# Interface substitutions in a nanobody designed against a YjbQ family protein

The target was a YjbQ family protein from Bacteria candidate phyla: MTTTMPITLELQTQSAKEVVDITARVEALIGGASGGSCHLFLRQTTAGLMVVTNETGVPEDIMDILQTLTPPIAFRHDSRAHVAAHFLSALVGPSVHVPVRDGKLALGEFQRIVLMEFEGPRRREVEMRLLADA

The starting binder was a nanobody (VHH) of 120 residues: QLQLVESGGGLVQPGGSLRLSCEASGFTLSDDGVAWYRQAPGKQRELVAFISLSGRTYYADSVKGRFTISRDNAKNTVYLQMNSLRPEDTAIYYCAKIVIKSRGPGEPYWGKGTPVTVSS

Here is the predicted structure of the unmutated complex.
């Protein structure tokens, strides 16, 4: 009945800061699963996963807003940029959960699953698991 | 021109074996994940097998233990070895390259398909 997971989706980001729409890649790997939920977990601590709008320019504006959130405090670590990447990763979080219906992600018309790169370019691993409804 | 070409399909009796090939031209398969899908008439396309960039393999429950996906980088080809075939394996089989680069739309590249019929 259920497709056996997890699958590791391996991605290569291309820039220091980047918004990567992974929706099509995830949906391709759902296959014929008829229902349940798709669970994604990013295995690194300098990037994050979100569901955001794909309206022109808005995902990039969200990245810019996030970059302004680093507070003006002294850090114990000697690299402020590296700590900022970890902070944003923790704030955004490593996981999303999306319903699956009729072999597709049951996303709203403008919803996209994005990987938020805070310290690229880097190989990123997103663990993907399909969980059938009970 | 970027092209995926499947081959190796055909008619086979239940319990038989086939080896499907997916050969790329115009690009390299070893730098991305590759999946096999199948679609029977009137059914949704379903994922059959996936081999990741690092070579990890994944299978649908319905084929696990009977099918094996593998990659031959020297021939720029991905294979699906199908053993112990059953009538319910009858479908058109497609391969697809799952793009790992962050730039661009991220859509998979699809082949045209190769038909497999399992019947007496």

The site comprised a target strand (Ile7 to Thr13), the following loop (Gln14, Ser15), the nearby Glu18 and Val20, and a helix bearing Ala24, Arg25, Ala28 and Leu29. The binder's CDR2 lay along the early part of the strand, CDR3 reached its far end and the helix, and framework residues Tyr37 and Leu47 rested against the helix. Numbering is sequential along each chain and follows no antibody scheme.

All structures and binding effects described here were computed and would need experiments to confirm them. Each trial was built on, and compared with, the best design up to that point, called the template.

## Contacts along the target strand and helix

Trial 1 predicted that if S102D was made, the binder would bind the target less well. In CDR3, Ser102 had paired backbones with target Gln12, hydrogen-bonded to the Gln14 backbone and to Glu18, and rested on Val20. The variant could not be placed reliably. A carboxylate so near Glu18 would probably be repelled where the hydroxyl had been a suitable partner.

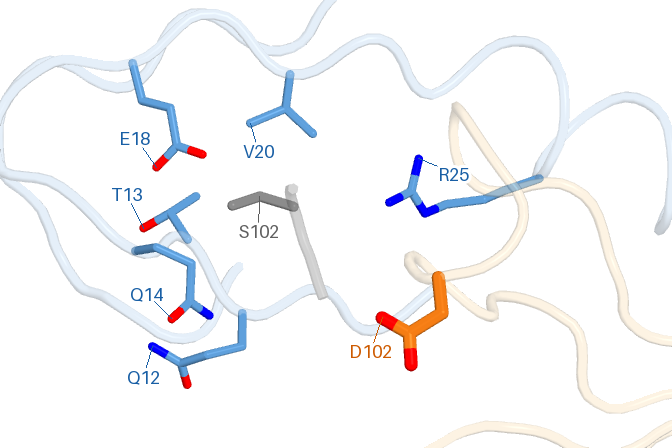
S102D is overlaid on the template's pose, with the old side chain gray, the new one orange, and target residues including Gln12, Gln14, Glu18 and Val20 blue. In every panel, a dashed line is a polar contact in that particular model; a bond that most other predictions lack is treated as absent in the text.

With S52G and I98T in place in trial 2, predicted binding was far weaker than for the template. Ser52 in CDR2 had only grazed target Thr8 and Glu10, as had Ile98 in CDR3 with target Leu9, Arg25, Ala28 and Leu29. No dependable complex emerged, and such light contacts do not readily explain the loss. Glycine may have loosened CDR2, or threonine may have suited a largely nonpolar patch poorly.

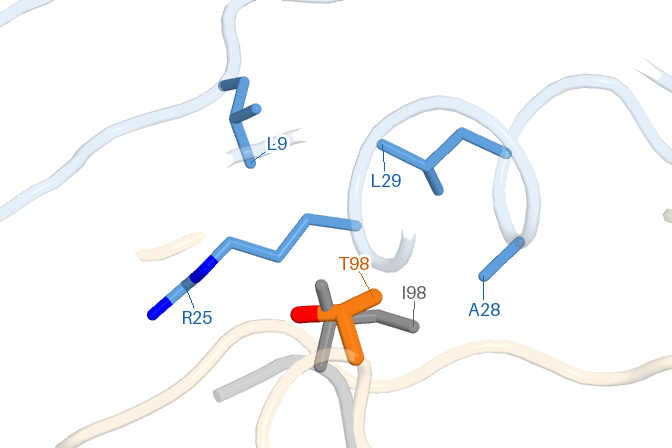
I98T is overlaid on the template's pose beside target Leu9, Arg25, Ala28 and Leu29.

In trial 3, the computed effect of S54T with Y58R was to weaken the interaction greatly. Both lay in CDR2, where Ser54 had hydrogen-bonded to target Glu10, and Tyr58 had covered target Pro6 and Ile7 while bonding to the Thr8 backbone. The variant's position on the target was uncertain. Arginine may have been a poor replacement for a ring on that nonpolar surface, although the branched threonine could also have contributed.

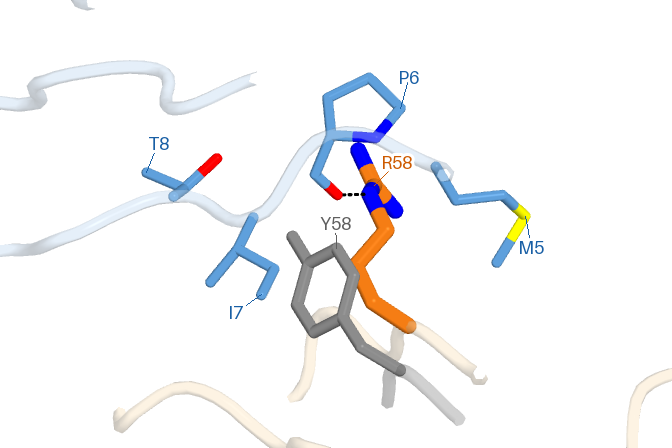
Y58R is shown with target Met5, Pro6, Ile7 and Thr8.

Trial 4 predicted that if S54N was made, the binder would bind far better. Asn54 hydrogen-bonded to target Glu10, as serine had. Elsewhere, binder Ser102 gained hydrogen bonds to target Gln12 and Gln14, while binder Arg56 and Tyr58 lost theirs to Thr8, and Tyr58 left Pro6. The local contact did not account for the gain, which may have reflected a shift in how the loops sat on the strand. This variant became the template.

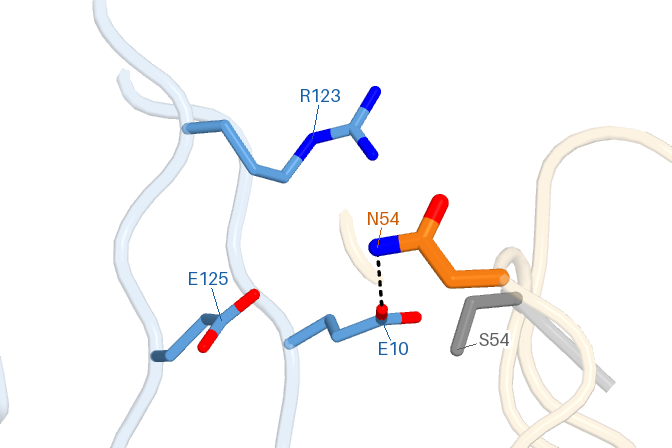
S54N is shown with target Glu10, Arg123 and Glu125.

With Y58F and S102Q in place in trial 5, modelled binding was far weaker than for the template. Binder Tyr58 had lain against target Ile7, and Ser102 had been hydrogen-bonded to target Gln12, Gln14 and Glu18. The new contacts could not be assigned with confidence. Phenylalanine kept the ring, whereas glutamine was plausibly too long for the space serine had occupied, but the trial did not separate the two substitutions.

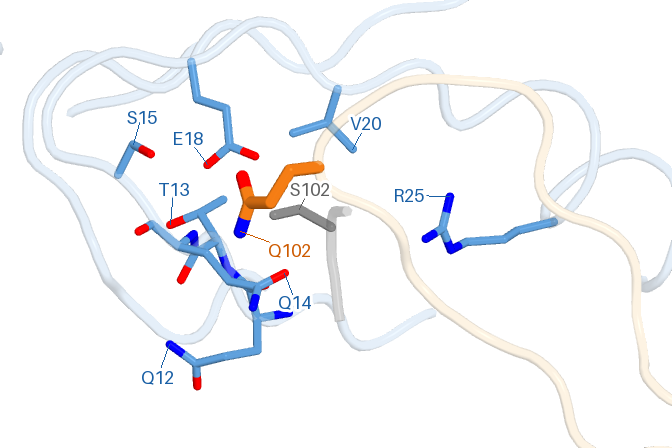
S102Q is overlaid on the template's pose among target residues including Gln12, Gln14, Glu18 and Val20.

## CDR3 between the strand and the helix

In trial 6, the predicted effect of G106N was to weaken the interaction. Gly106 in CDR3 had only brushed target Ala24 and Arg25. Asn106 formed a hydrogen bond to Arg25, and binder Ser52 gained one to Glu10, but binder Ile100 lost its packing on Gln12 and Ser102 lost hydrogen bonds to Gln14. The new bond to the helix may have come at the expense of the loop's fit along the strand.

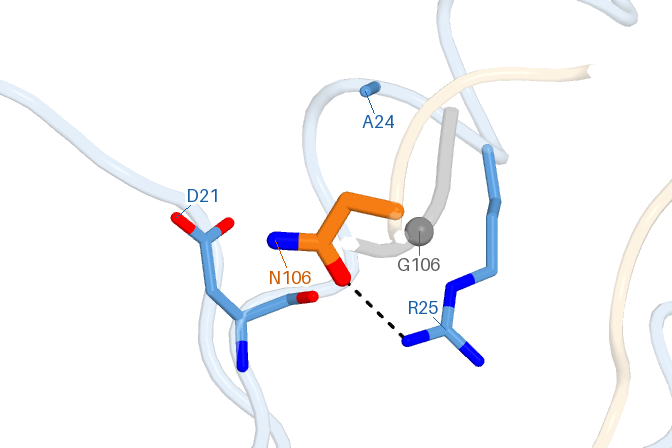
G106N is shown with target Asp21, Ala24 and Arg25.

Trial 7 predicted that if R56K and I100W were made, the binder would bind far worse. In the template, Arg56 in CDR2 had rested on target Thr8 and formed a salt bridge with Glu125. Ile100 in CDR3 had lain across target Glu10, Leu11 and Gln12, pairing backbones with Gln12. The variant had no well-defined binding mode. Lysine preserved the charge, so crowding by tryptophan seemed the likelier cause, though neither substitution was tested alone.

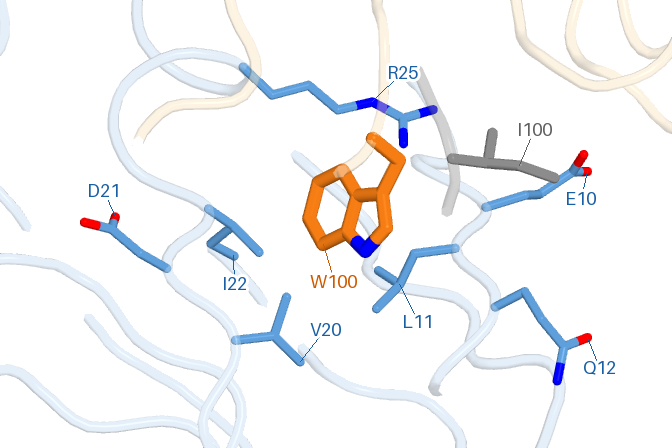
I100W is shown with target residues including Glu10, Leu11, Gln12 and Arg25.

With G106I in place in trial 8, predicted binding was far weaker than for the template. Glycine had made only glancing contact with target Ala24 and Arg25, and the isoleucine variant could not be positioned with any certainty. Together with G106N, this suggested that the loop needed glycine's small size or backbone freedom, both of which a β-branched residue would remove.

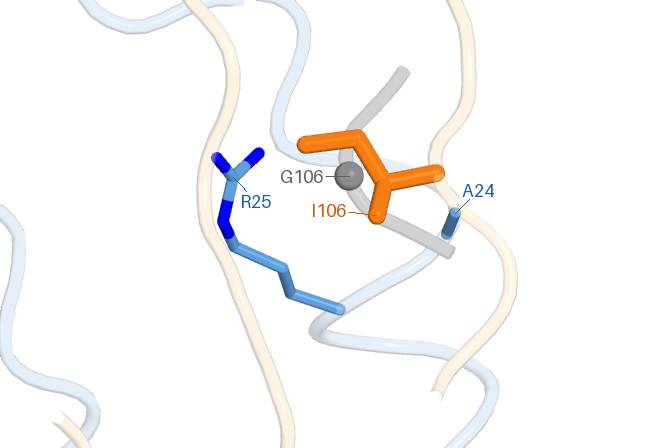
G106I is overlaid on the template's pose beside target Ala24 and Arg25.

In trial 9, the computed effect of Y59Q with I100L was to strengthen the interaction. Position 59 in CDR2 made no persistent target contact as either residue. Leu100 kept the backbone pairing with target Gln12 and the packing on Glu10, but no longer packed against Leu11 or Gln12. Binder Gly104 gained a backbone hydrogen bond to Arg25, and binder Leu53 lost one to Glu10. These changes did not clearly explain the gain or assign it to either substitution. Both joined S54N in the template.

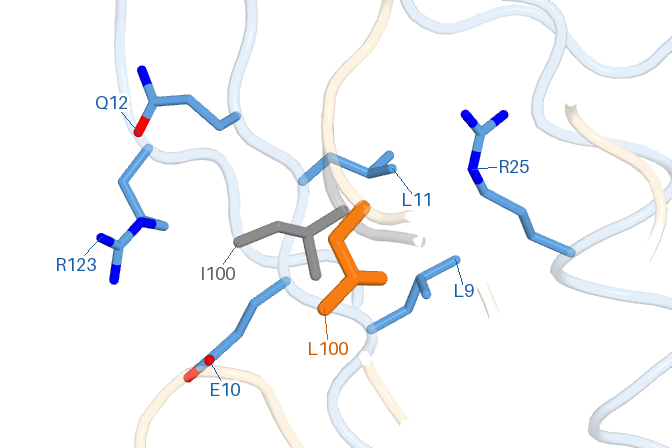
I100L is shown with target Leu9 to Gln12, Arg25 and Arg123.

## The loops facing Glu10 and Arg25

Trial 10 predicted that if N54G was made, the binder would bind about equally well. In this template, Asn54 had packed against target Glu10 and bonded to it through both backbone and side chain. Gly54 kept the backbone bond, and binder Ser52 gained a hydrogen bond to Glu10. The amide side chain therefore appeared dispensable, perhaps because Ser52 compensated. The template retained Asn54.

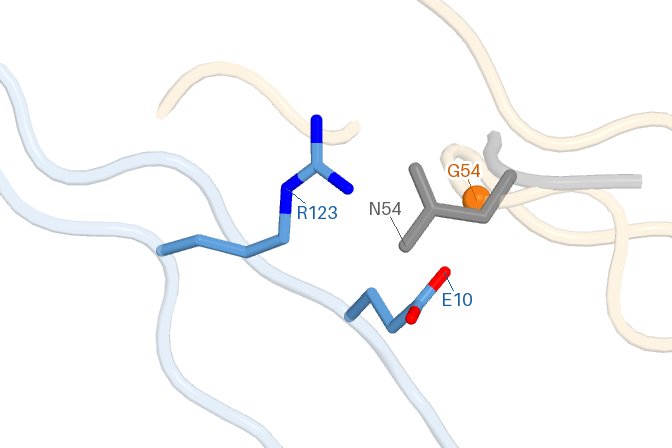
N54G is shown with target Glu10 and Arg123.

With P105D in place in trial 11, modelled binding was far weaker than for the template. Pro105 in CDR3 had scarcely reached target Arg25, and Asp105 made no lasting contact. Nearby, binder Ile98 lost its packing on Leu29, Leu100 its packing on Glu10, and Ser102 a hydrogen bond to the Gln12 backbone. Binder Leu53 and Tyr58 regained contacts with the target, but these did not offset the loss. Proline had probably served to hold CDR3 in shape.

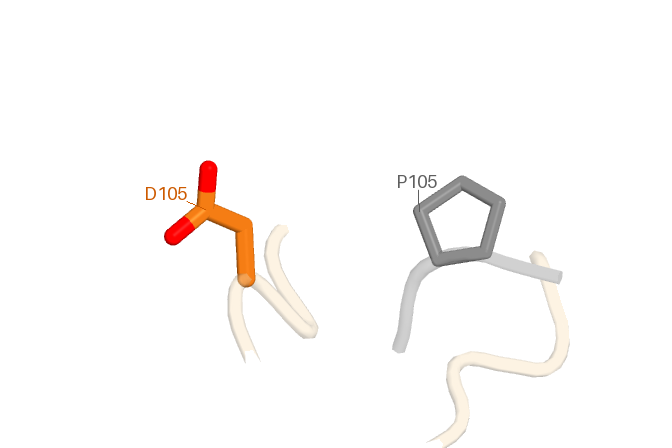
P105D is shown with the template overlaid on the variant's pose and no target residue near enough to be drawn.

In trial 12, the predicted effect of L100Y was to weaken the interaction greatly. Leu100 had sat against target Glu10 with its backbone bonded to Gln12, whereas the tyrosine variant gave no trustworthy arrangement. Because this substitution was made alone, it supported the inference that an aromatic ring was too bulky for a position where the two backbones met.

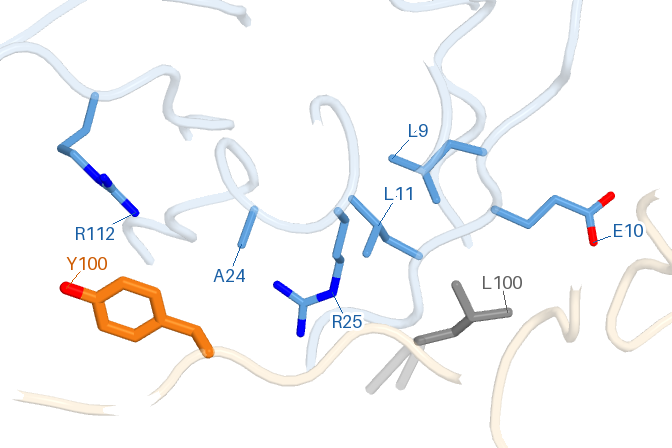
L100Y is overlaid on the template's pose near target residues including Leu9, Glu10, Leu11 and Arg25.

Trial 13 predicted that if N54S was made, restoring the starting residue, the binder would bind far worse. Ser54 kept the hydrogen bonds to target Glu10 but not the packing. Binder Ile98 lost contact with Arg25 and Leu29, and Ser102 lost a bond to the Gln12 backbone. Lost packing at position 54 was an insufficient explanation, since glycine had also lacked it. Asparagine and glycine both adopt turn conformations that are less favorable for serine, so a backbone preference could account for all three residues.

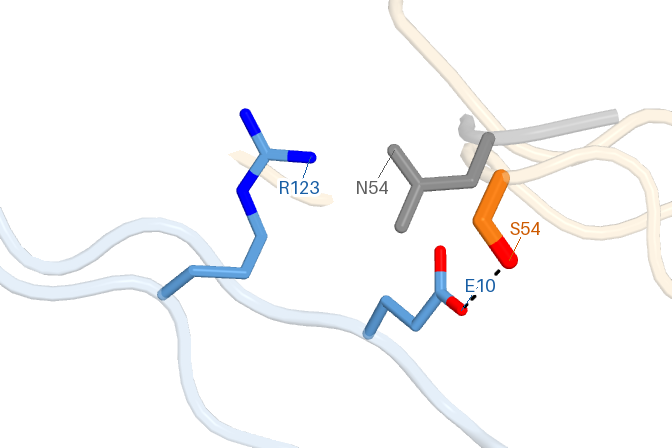
N54S is shown with target Glu10 and Arg123.

With L100F and G106W in place in trial 14, computed binding was far weaker than for the template. Leu100 had engaged target Glu10 and Gln12, and Gly106 had skimmed Ala24 and Arg25. No reliable model of the new interface was obtained. Either ring could have disrupted CDR3, in keeping with the earlier results for tyrosine at position 100 and for larger residues at 106.

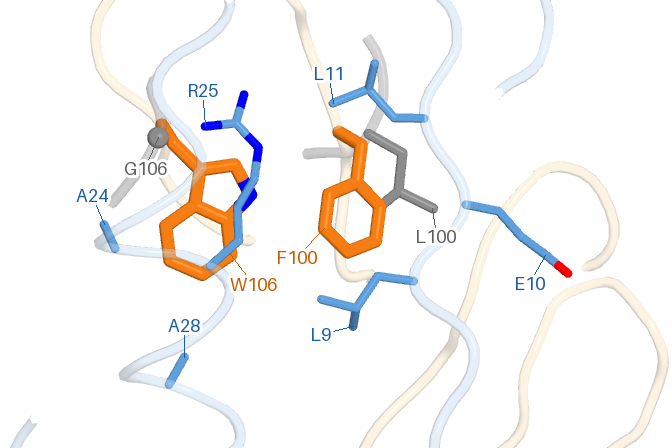
L100F and G106W are shown with target Leu9 to Leu11, Ala24, Arg25 and Ala28.

In trial 15, the predicted effect of V99P was to strengthen the interaction. Val99 in CDR3 had hydrogen-bonded to target Arg25 through its backbone, and Pro99 did the same, as its carbonyl remained available. Binder Ser52 gained a bond to Glu10 and Ser102 gained packing on Thr13. The contacts of binder Ile98 with Leu29, Gly104 with Arg25 and Pro108 with Ala28 were lost. This mixed exchange did not explain the gain, but proline may have stiffened the loop in its bound shape. The substitution was kept.

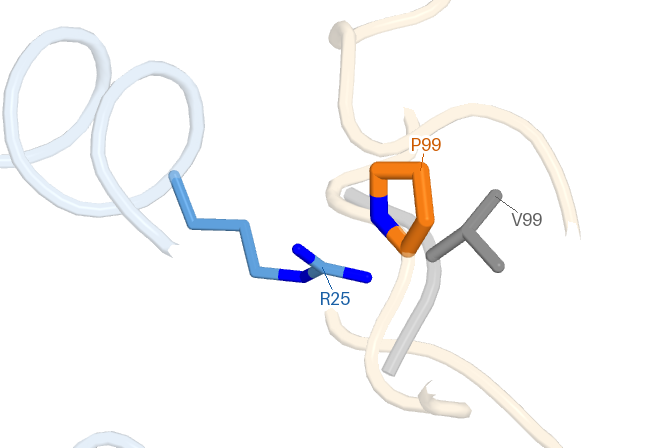
V99P is shown with target Arg25.

## The interface as a whole

The best design carried S54N, Y59Q, V99P and I100L, had a confidently modelled interface, and was predicted to bind far better than the starting binder: QLQLVESGGGLVQPGGSLRLSCEASGFTLSDDGVAWYRQAPGKQRELVAFISLNGRTYQADSVKGRFTISRDNAKNTVYLQMNSLRPEDTAIYYCAKIPLKSRGPGEPYWGKGTPVTVSS

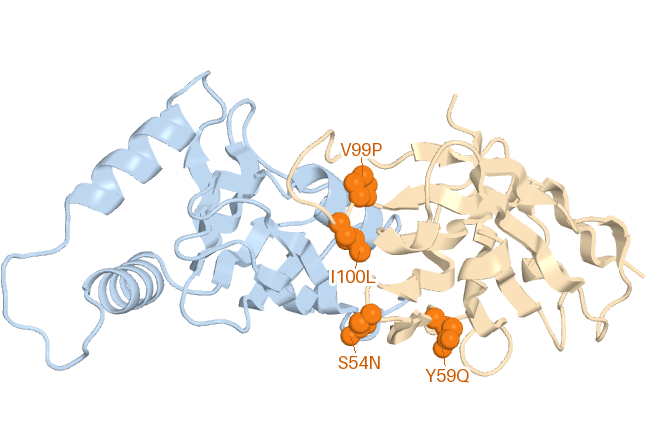
The final complex is shown with the target pale blue, the binder pale orange, and the side chains that differ from the start as orange spheres.

The predictions favored a binder whose CDR3 paired backbones with target Gln12 through positions 100 and 102, offered backbone hydrogen bonds to Arg25 from positions 99 and 101, and reached Gln14 and Ser15 with Arg103. They favored an aliphatic side chain at 100 and a small, neutral serine at 102, beside target Glu18. Prolines at 99 and 105 and glycine at 106 were preferred, probably for loop shape. In CDR2, positions 52 to 54 engaged target Glu10, with asparagine or glycine preferred at 54. Binder Tyr37, Leu47, Phe50 and Tyr58 covered the nonpolar surface of target Ile7, Ala28 and Leu29, although none was varied alone.

The predictions disfavored aromatic rings at binder position 100, aspartate and possibly longer side chains at 102, aspartate at 105, serine at 54, and every replacement tried for Gly106, even one that added a hydrogen bond to the target.